# Reading substitutions in a minibinder for NapD

The target is the chaperone NapD, from the Terrabacteria group.

Target sequence: MVISSLVVETMPDRTDDVARELALREGVEVHETNGHKIVVTIEADTVDDSHDIASGFIGIEGVTGINLVYANFEDDPTLAEAGTR

Starting binder: SPARRARERALLEIMQYLWQGLFNIDFKMQKGEGEEEFEEFLRELRRRLEQFSRETLEFTLEFLERMAERAKPGVRRLIERAIEVVREVLAQ

Folding the sequences together gives this model.
Amino acid sequence: MVISSLVVETMPDRTDDVARELALREGVEVHETNGHKIVVTIEADTVDDSHDIASGFIGIEGVTGINLVYANFEDDPTLAEAGTR
Amino acid sequence: SPARRARERALLEIMQYLWQGLFNIDFKMQKGEGEEEFEEFLRELRRRLEQFSRETLEFTLEFLERMAERAKPGVRRLIERAIEVVREVLAQ
Repeated sequence: MVISSLVVETMPDRTDDVARELALREGVEVHETNGHKIVVTIEADTVDDSHDIASGFIGIEGVTGINLVYANFEDDPTLAEAGTR
Repeated sequence: SPARRARERALLEIMQYLWQGLFNIDFKMQKGEGEEEFEEFLRELRRRLEQFSRETLEFTLEFLERMAERAKPGVRRLIERAIEVVREVLAQ
């Protein structure tokens, strides 16, 4: 399981609509909206799934920026063998 | 063991750097930007990789190769460039 934190930037008049659309996405949680910036987390099984989810945000009308702030890879099953041998 | 824990931390740090950088650059490139940022990203990646053990570099390569296999074509090209950098560092 990978947890990623992102800030989604929006056009001024689109912030609430974008936040609503983000909250409908599976694995996506909206934590707060501050001005034209929306703080979200993505929970997915793998890094690739997280990237696919975040890439989908580009298609939401009014999204002007996406900034990945943090990602936790410790529970990604495709990375389980790191350093154990 | 302290050596194993240090390797695991270094691997997690480089994977976080790769994911954050490649994701943010991919978004910029979908907007027609980001080429200069990508070249700077690769230069900084090389500097970081040169500080790691051979074992850490080999795990980094495996991580990137797995990412590339599942990635969409656009981002796959960025990952493949990062793979080239890892291989160059391993070859020296």

Every structure and outcome here reflects a computed view of the interface, not a laboratory measurement.

## Mutant 1

The starting binder has no reliably modelled placement on NapD. What does reversing a charge in its first helix, K31->D, do?

The mutant ranks worse, so the start remains the incumbent, the best design so far. Placement is still uncertain, and no contacts explain the result.

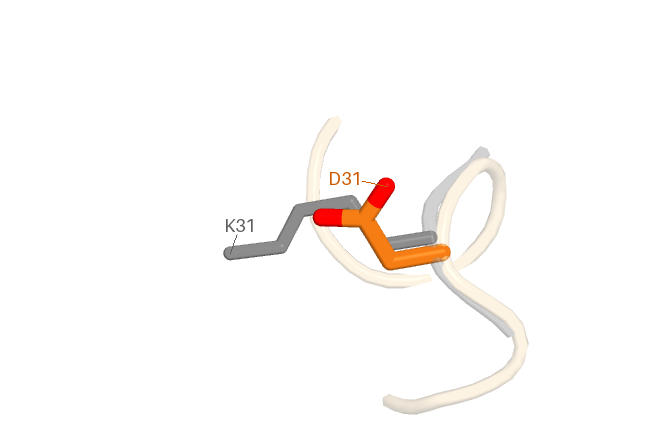
K31->D, old side chain gray and new orange; target residues, blue elsewhere, are too distant to draw. Dashes in these pictures mark polar contacts in a single prediction; the description keeps to bonds found in a majority of the models.

## Mutant 2

With no dependable contacts to consult, how do R7->E, L12->M, N24->Y and K31->I fare together in helix 1?

Predicted affinity falls. This binder also fails to settle, leaving the cause unclear.

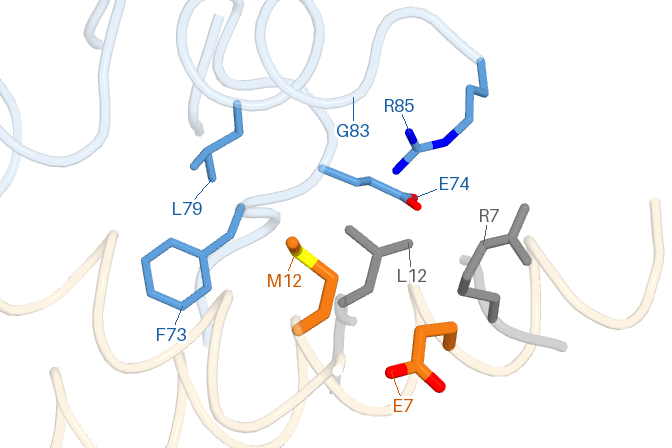
L12->M and R7->E, with target F73, E74 and R85.

## Mutant 3

What about W19->I, which trades a bulky ring in helix 1 for a smaller, branched side chain?

The modelled interface improves greatly, and this becomes the incumbent. The binder now takes a definite position, with I19 against target V47 and F73. Tryptophan is probably too large for this hydrophobic patch.

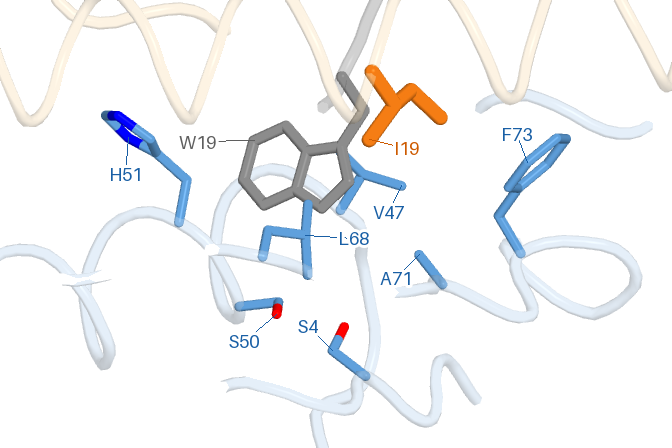
W19->I, with target V47, H51, L68 and F73.

## Mutant 4

Binder F23 rests on target V47, H51 and L68, and binder F27 on target H51, A54 and I66. The binder's E62 meets target A82, and its A71 grazes target D48. What follows from F23->Y, F27->S, E62->D and A71->Y?

Predicted affinity falls steeply. Reliable placement is lost, plausibly because both phenylalanines become more polar, though no substitution is isolated.

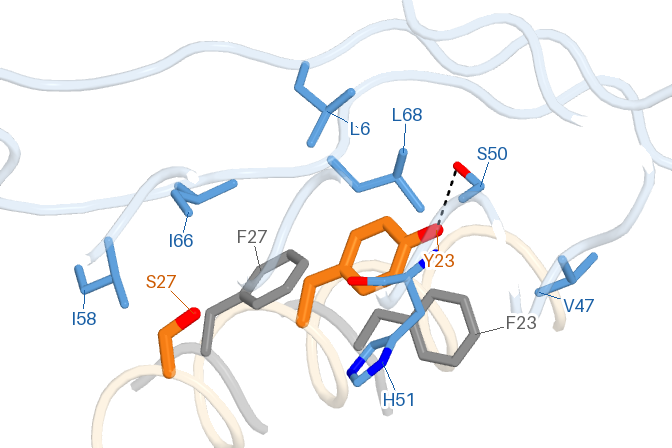
F23->Y and F27->S, with target V47, H51, I66 and L68.

## Mutant 5

The binder's L12 brushes target F73 and E74, its M15 lies on target F73, its Q30 hydrogen-bonds to target S55, and its F63 covers target L79. How do L12->K, M15->A, Q30->N and F63->G compare?

The mutant ranks far worse. K12 gains a salt bridge to target E74, but N30 loses the hydrogen bond, G63 holds nothing, and the binder shifts. The shortened side chains likely cost more than the charge pair returns.

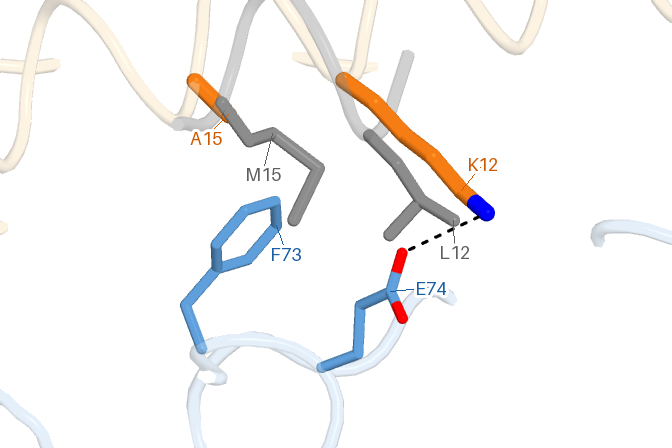
L12->K and M15->A, with target F73 and E74.

## Mutant 6

Binder N24 hydrogen-bonds to target N67 and the L68 backbone, while binder E62, A71 and V75 lie by target A82, D48 and H51, respectively. What do N24->Y, E62->K, A71->V and V75->L bring?

The modelled interface deteriorates sharply, with no trustworthy placement left. Tyrosine may not fit where asparagine's small amide meets the target strand, but the other substitutions could contribute.

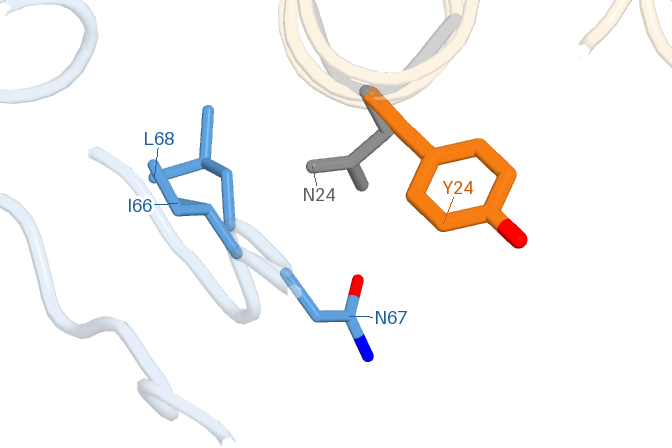
N24->Y overlaid on the incumbent's pose, with target I66, N67 and L68.

## Mutant 7

Binder Q16 touches target Y70 and F73 and hydrogen-bonds to the backbone of target A71. What happens with Q16->Y alone?

Predicted affinity is much lower. Y16 finds no lasting partner, the binder shifts, and its Q20 moves its backbone bond from target V69 to L68. The bond at position 16 seems to help align the helix with the strand.

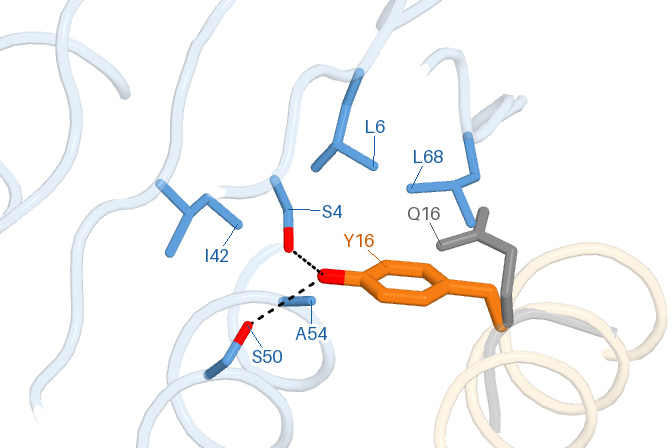
Q16->Y, the old binder overlaid on the new pose, with target L6, S50 and L68.

## Mutant 8

The binder's I19 and F27 sit on hydrophobic patches, while its D26 and Q30 hydrogen-bond to target H51 and S55. Where do I19->F, D26->H, F27->L and Q30->T lead?

This combination ranks far worse and has no dependable position. Reshaping several side chains along one helix face probably spoils the fit.

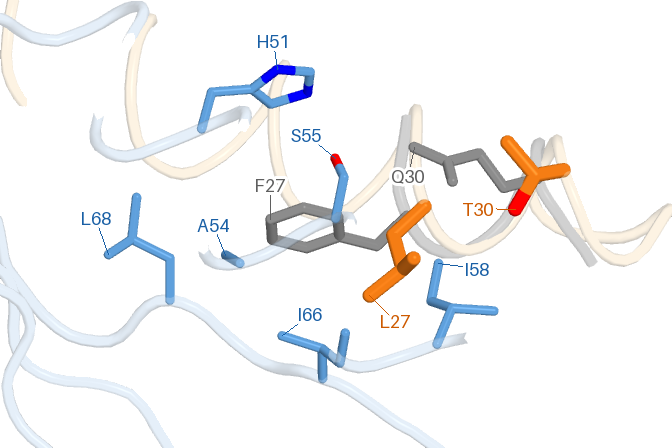
F27->L and Q30->T overlaid on the incumbent's pose, with target H51, A54, S55 and I58.

## Mutant 9

How does F23->N alone play out, putting a small amide where a ring meets target V47, H51 and L68?

Predicted affinity falls a long way, and placement becomes uncertain. This largely nonpolar patch appears to need a large hydrophobic partner.

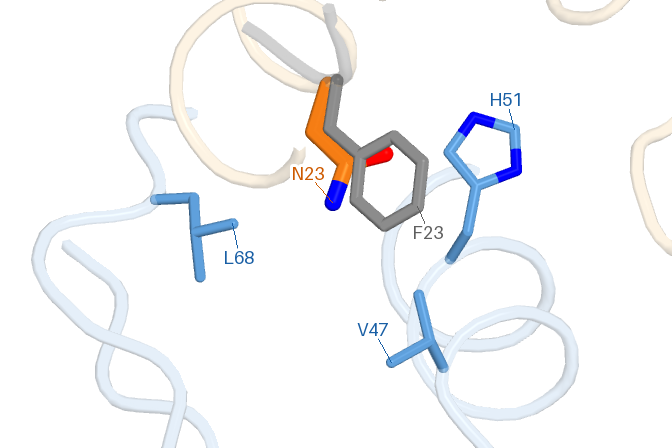
F23->N overlaid on the incumbent's pose, with target V47, H51 and L68.

## Mutant 10

In helix 3, binder R66 forms a salt bridge with target E81 and bonds to the T78 backbone, close to target R85. What does R66->Q do?

Predicted affinity rises, giving a new incumbent. Q66 lies against target L79 and A80 and hydrogen-bonds to the A80 backbone. A neutral amide may suit this loop by gripping its backbone without repelling R85.

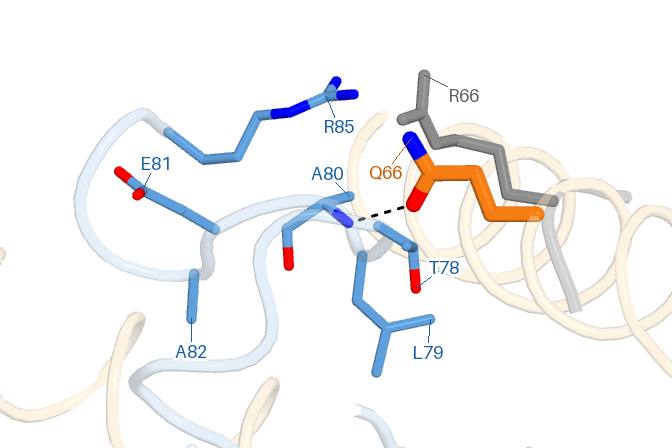
R66->Q, with target T78, L79, A80, E81 and R85.

## Mutant 11

Binder E62 now pairs with target R85, beside the binder's Q66 on the target loop, and its F23 and F27 still flank target H51. What comes of F23->N, F27->L, E62->Y and Q66->V?

The modelled interface deteriorates severely, leaving no credible placement. F23->N did as much alone and is probably sufficient here.

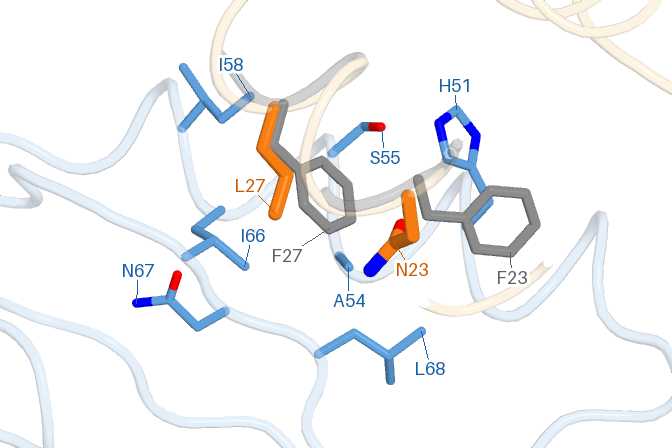
F27->L and F23->N overlaid on the incumbent's pose, with target H51, A54, I66 and L68.

## Mutant 12

The binder's R7 bonds to the target R85 backbone, its K31 touches target I58, its F59 spans target A80 to A82 and R85, and its F63 meets target L79. How do R7->F, K31->M, F59->T and F63->M fare?

The mutant ranks better, and all four substitutions enter the incumbent. M31 reaches target I58 and T64, M63 keeps target L79, and F7 and T59 make no persistent contact. Methionine may suit nonpolar I58 better than lysine does, but the credit cannot be divided.

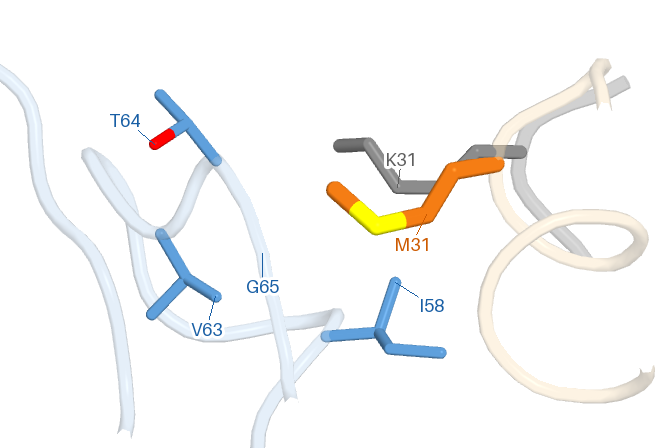
K31->M, with target I58, V63, T64 and G65.

## Mutant 13

Binder R70, in helix 3, leans on target T78. Does R70->Y make a difference?

Predicted affinity is essentially unchanged, and the incumbent stays. Y70 touches target D48 as well as T78, so an added contact need not bring a gain.

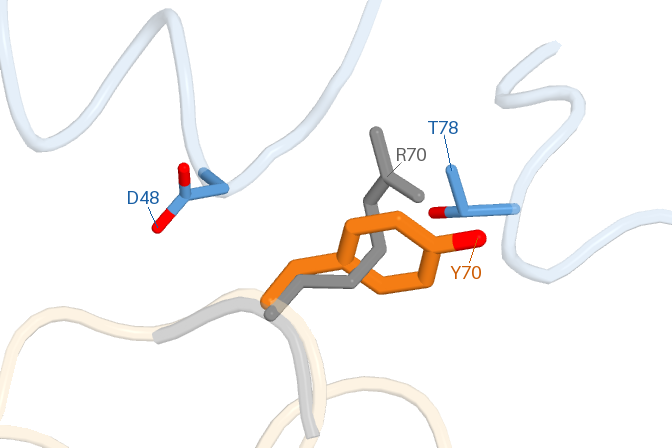
R70->Y, with target D48 and T78.

## Mutant 14

The binder's Q20 bonds to the target V69 backbone and its D26 to target H51. Its R70 meets target T78, and its K72 forms a salt bridge with target D52. What about Q20->I, D26->Y, R70->T and K72->Y?

Predicted affinity is far lower, with no settled position. Lost polar links are a likely cause: isoleucine's side chain cannot hydrogen-bond, and tyrosine lacks lysine's charge.

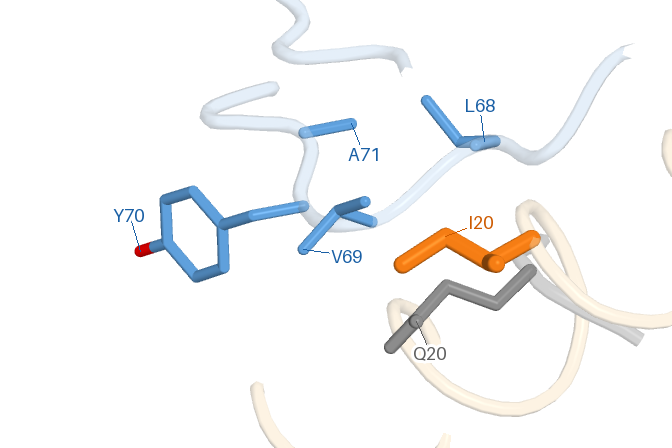
Q20->I overlaid on the incumbent's pose, with target L68, V69 and Y70.

## Mutant 15

Binder Q20 and D26 make those same bonds, while binder M31 touches target I58 and T64, and binder Q66 holds target A80. What follows from Q20->R, D26->S, M31->R and Q66->R?

The mutant ranks about level and is not carried forward. R20 and S26 preserve the bonds to target V69 and H51, while R31 and R66 bond to the backbones of target T64 and T78. The added bond at 31 may offset restoring arginine at 66.

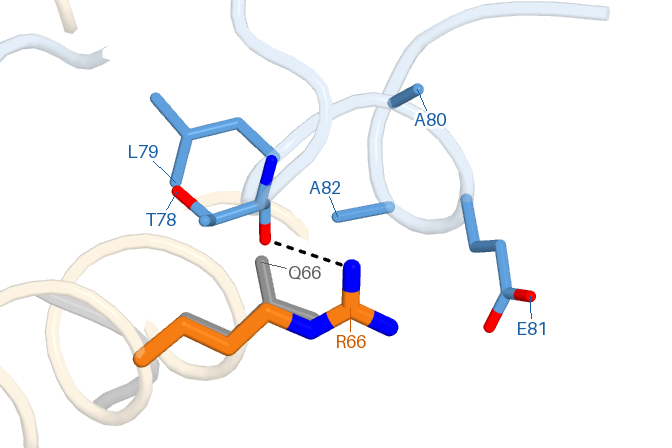
Q66->R, with target T78, L79, A80 and E81.

## Mutant 16

Binder M15, A71 and V75 lie by target F73, D48 and H51, respectively, and binder F23 fills the target's V47 patch. How do M15->Y, F23->T, A71->N and V75->R compare?

The modelled interface deteriorates greatly. N71 and R75 both engage target D48, but Y15 leaves target F73 and T23 loses target V47. The new polar links apparently cannot replace that hydrophobic packing.

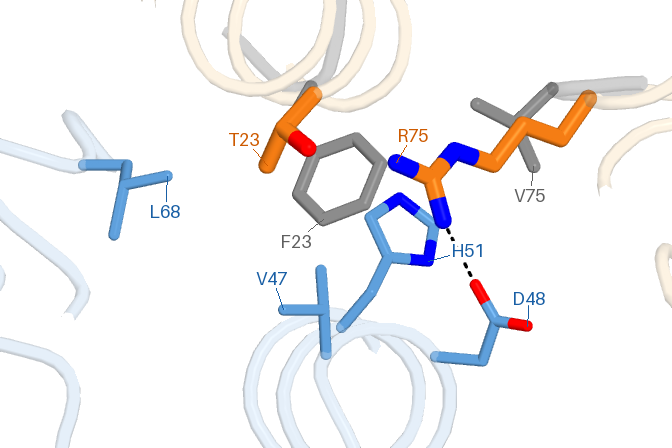
F23->T and V75->R, with target V47, D48, H51 and L68.

## Mutant 17

Binder R4 skims target R85, binder D26 bonds to target H51, and binder L11 and T59 have no regular partners. What do R4->P, L11->K, D26->H and T59->G bring?

Predicted affinity hardly moves, so the incumbent stands. H26 keeps the H51 bond, and K11 bonds to the backbones of target A82 and R85. That end of the target may be too mobile to reward extra bonds.

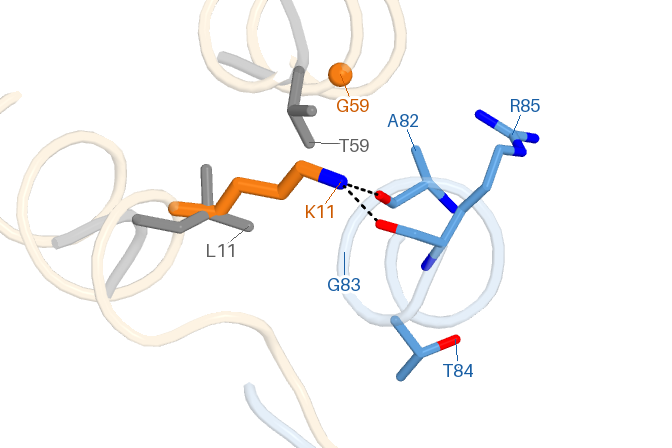
L11->K and T59->G, with target A82, G83, T84 and R85.

## Mutant 18

Binder Q16 and Q20 bond to the backbones of target A71 and V69, while binder I19 and V75 touch target F73 and H51. Where do Q16->R, I19->M, Q20->E and V75->I lead?

The mutant ranks worse. R16 keeps its bond and adds a salt bridge to target E74, and M19 and I75 keep their partners. E20 loses the V69 bond, a plausible cause, since glutamate lacks the hydrogen donors of glutamine and arginine.

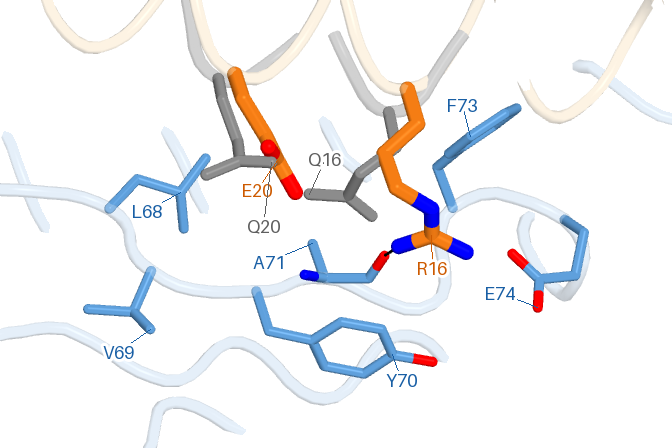
Q16->R and Q20->E, with target V69, A71, F73 and E74.

## Mutant 19

Binder F27 sits against target H51, A54 and I66. What happens with F27->L alone, one hydrophobic side chain for another?

Predicted affinity falls sharply. L27 touches target A54 and S55 but misses H51 and I66, suggesting that this site needs the ring's reach and shape.

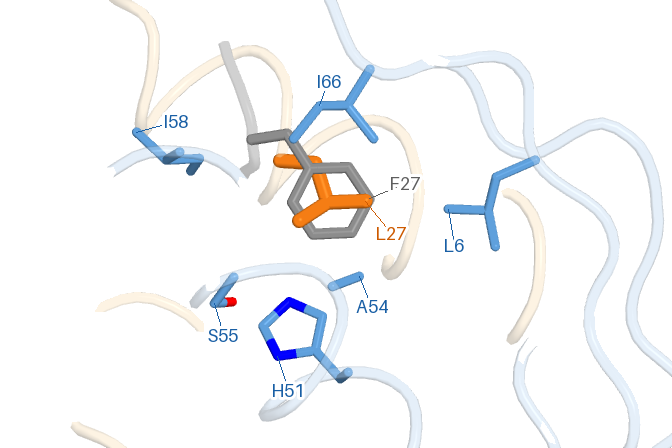
F27->L, with target H51, A54, S55 and I66.

## What NapD wants from a binder

The best design is mutant 12, which ranks far better than the start and carries R7->F, W19->I, K31->M, F59->T, F63->M and R66->Q.

Its sequence: SPARRAFERALLEIMQYLIQGLFNIDFKMQMGEGEEEFEEFLRELRRRLEQFSRETLETTLEMLEQMAERAKPGVRRLIERAIEVVREVLAQ

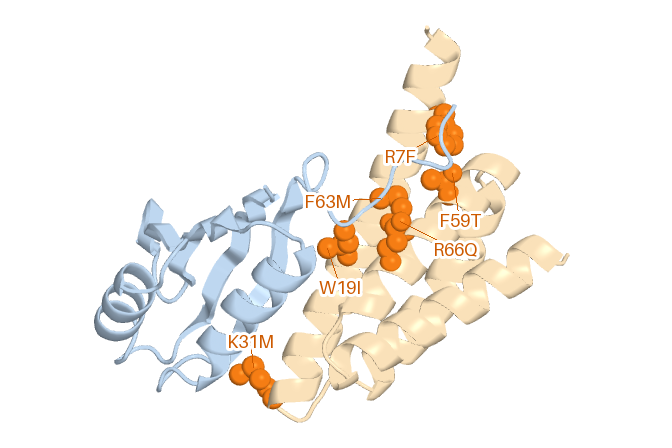
The final complex, target pale blue and binder pale orange, with side chains that differ from the start as orange spheres.

The predictions favor an interface carried by binder helix 1. Its F23 and F27 cover the target surface formed by V47, H51, A54, I66 and L68, while moderately sized hydrophobic residues at binder positions 12, 15 and 19 surround target F73.

They also favor side chains at binder positions 16, 20 and 24 that hydrogen-bond to the target strand's backbone at A71, V69 and L68. Amides do this, and arginine retains the bond at 16 and 20. Binder Q30 bonds to target S55, and position 26 reaches target H51 as aspartate, serine or histidine. On helix 3, glutamine is favored at 66, against target L79 and A80.

The predictions argue against tryptophan at 19, tyrosine at 16, small polar residues at 23 and leucine at 27. Less certainly, they disfavor losing the hydrogen donor at 20 or trading central packing for peripheral salt bridges.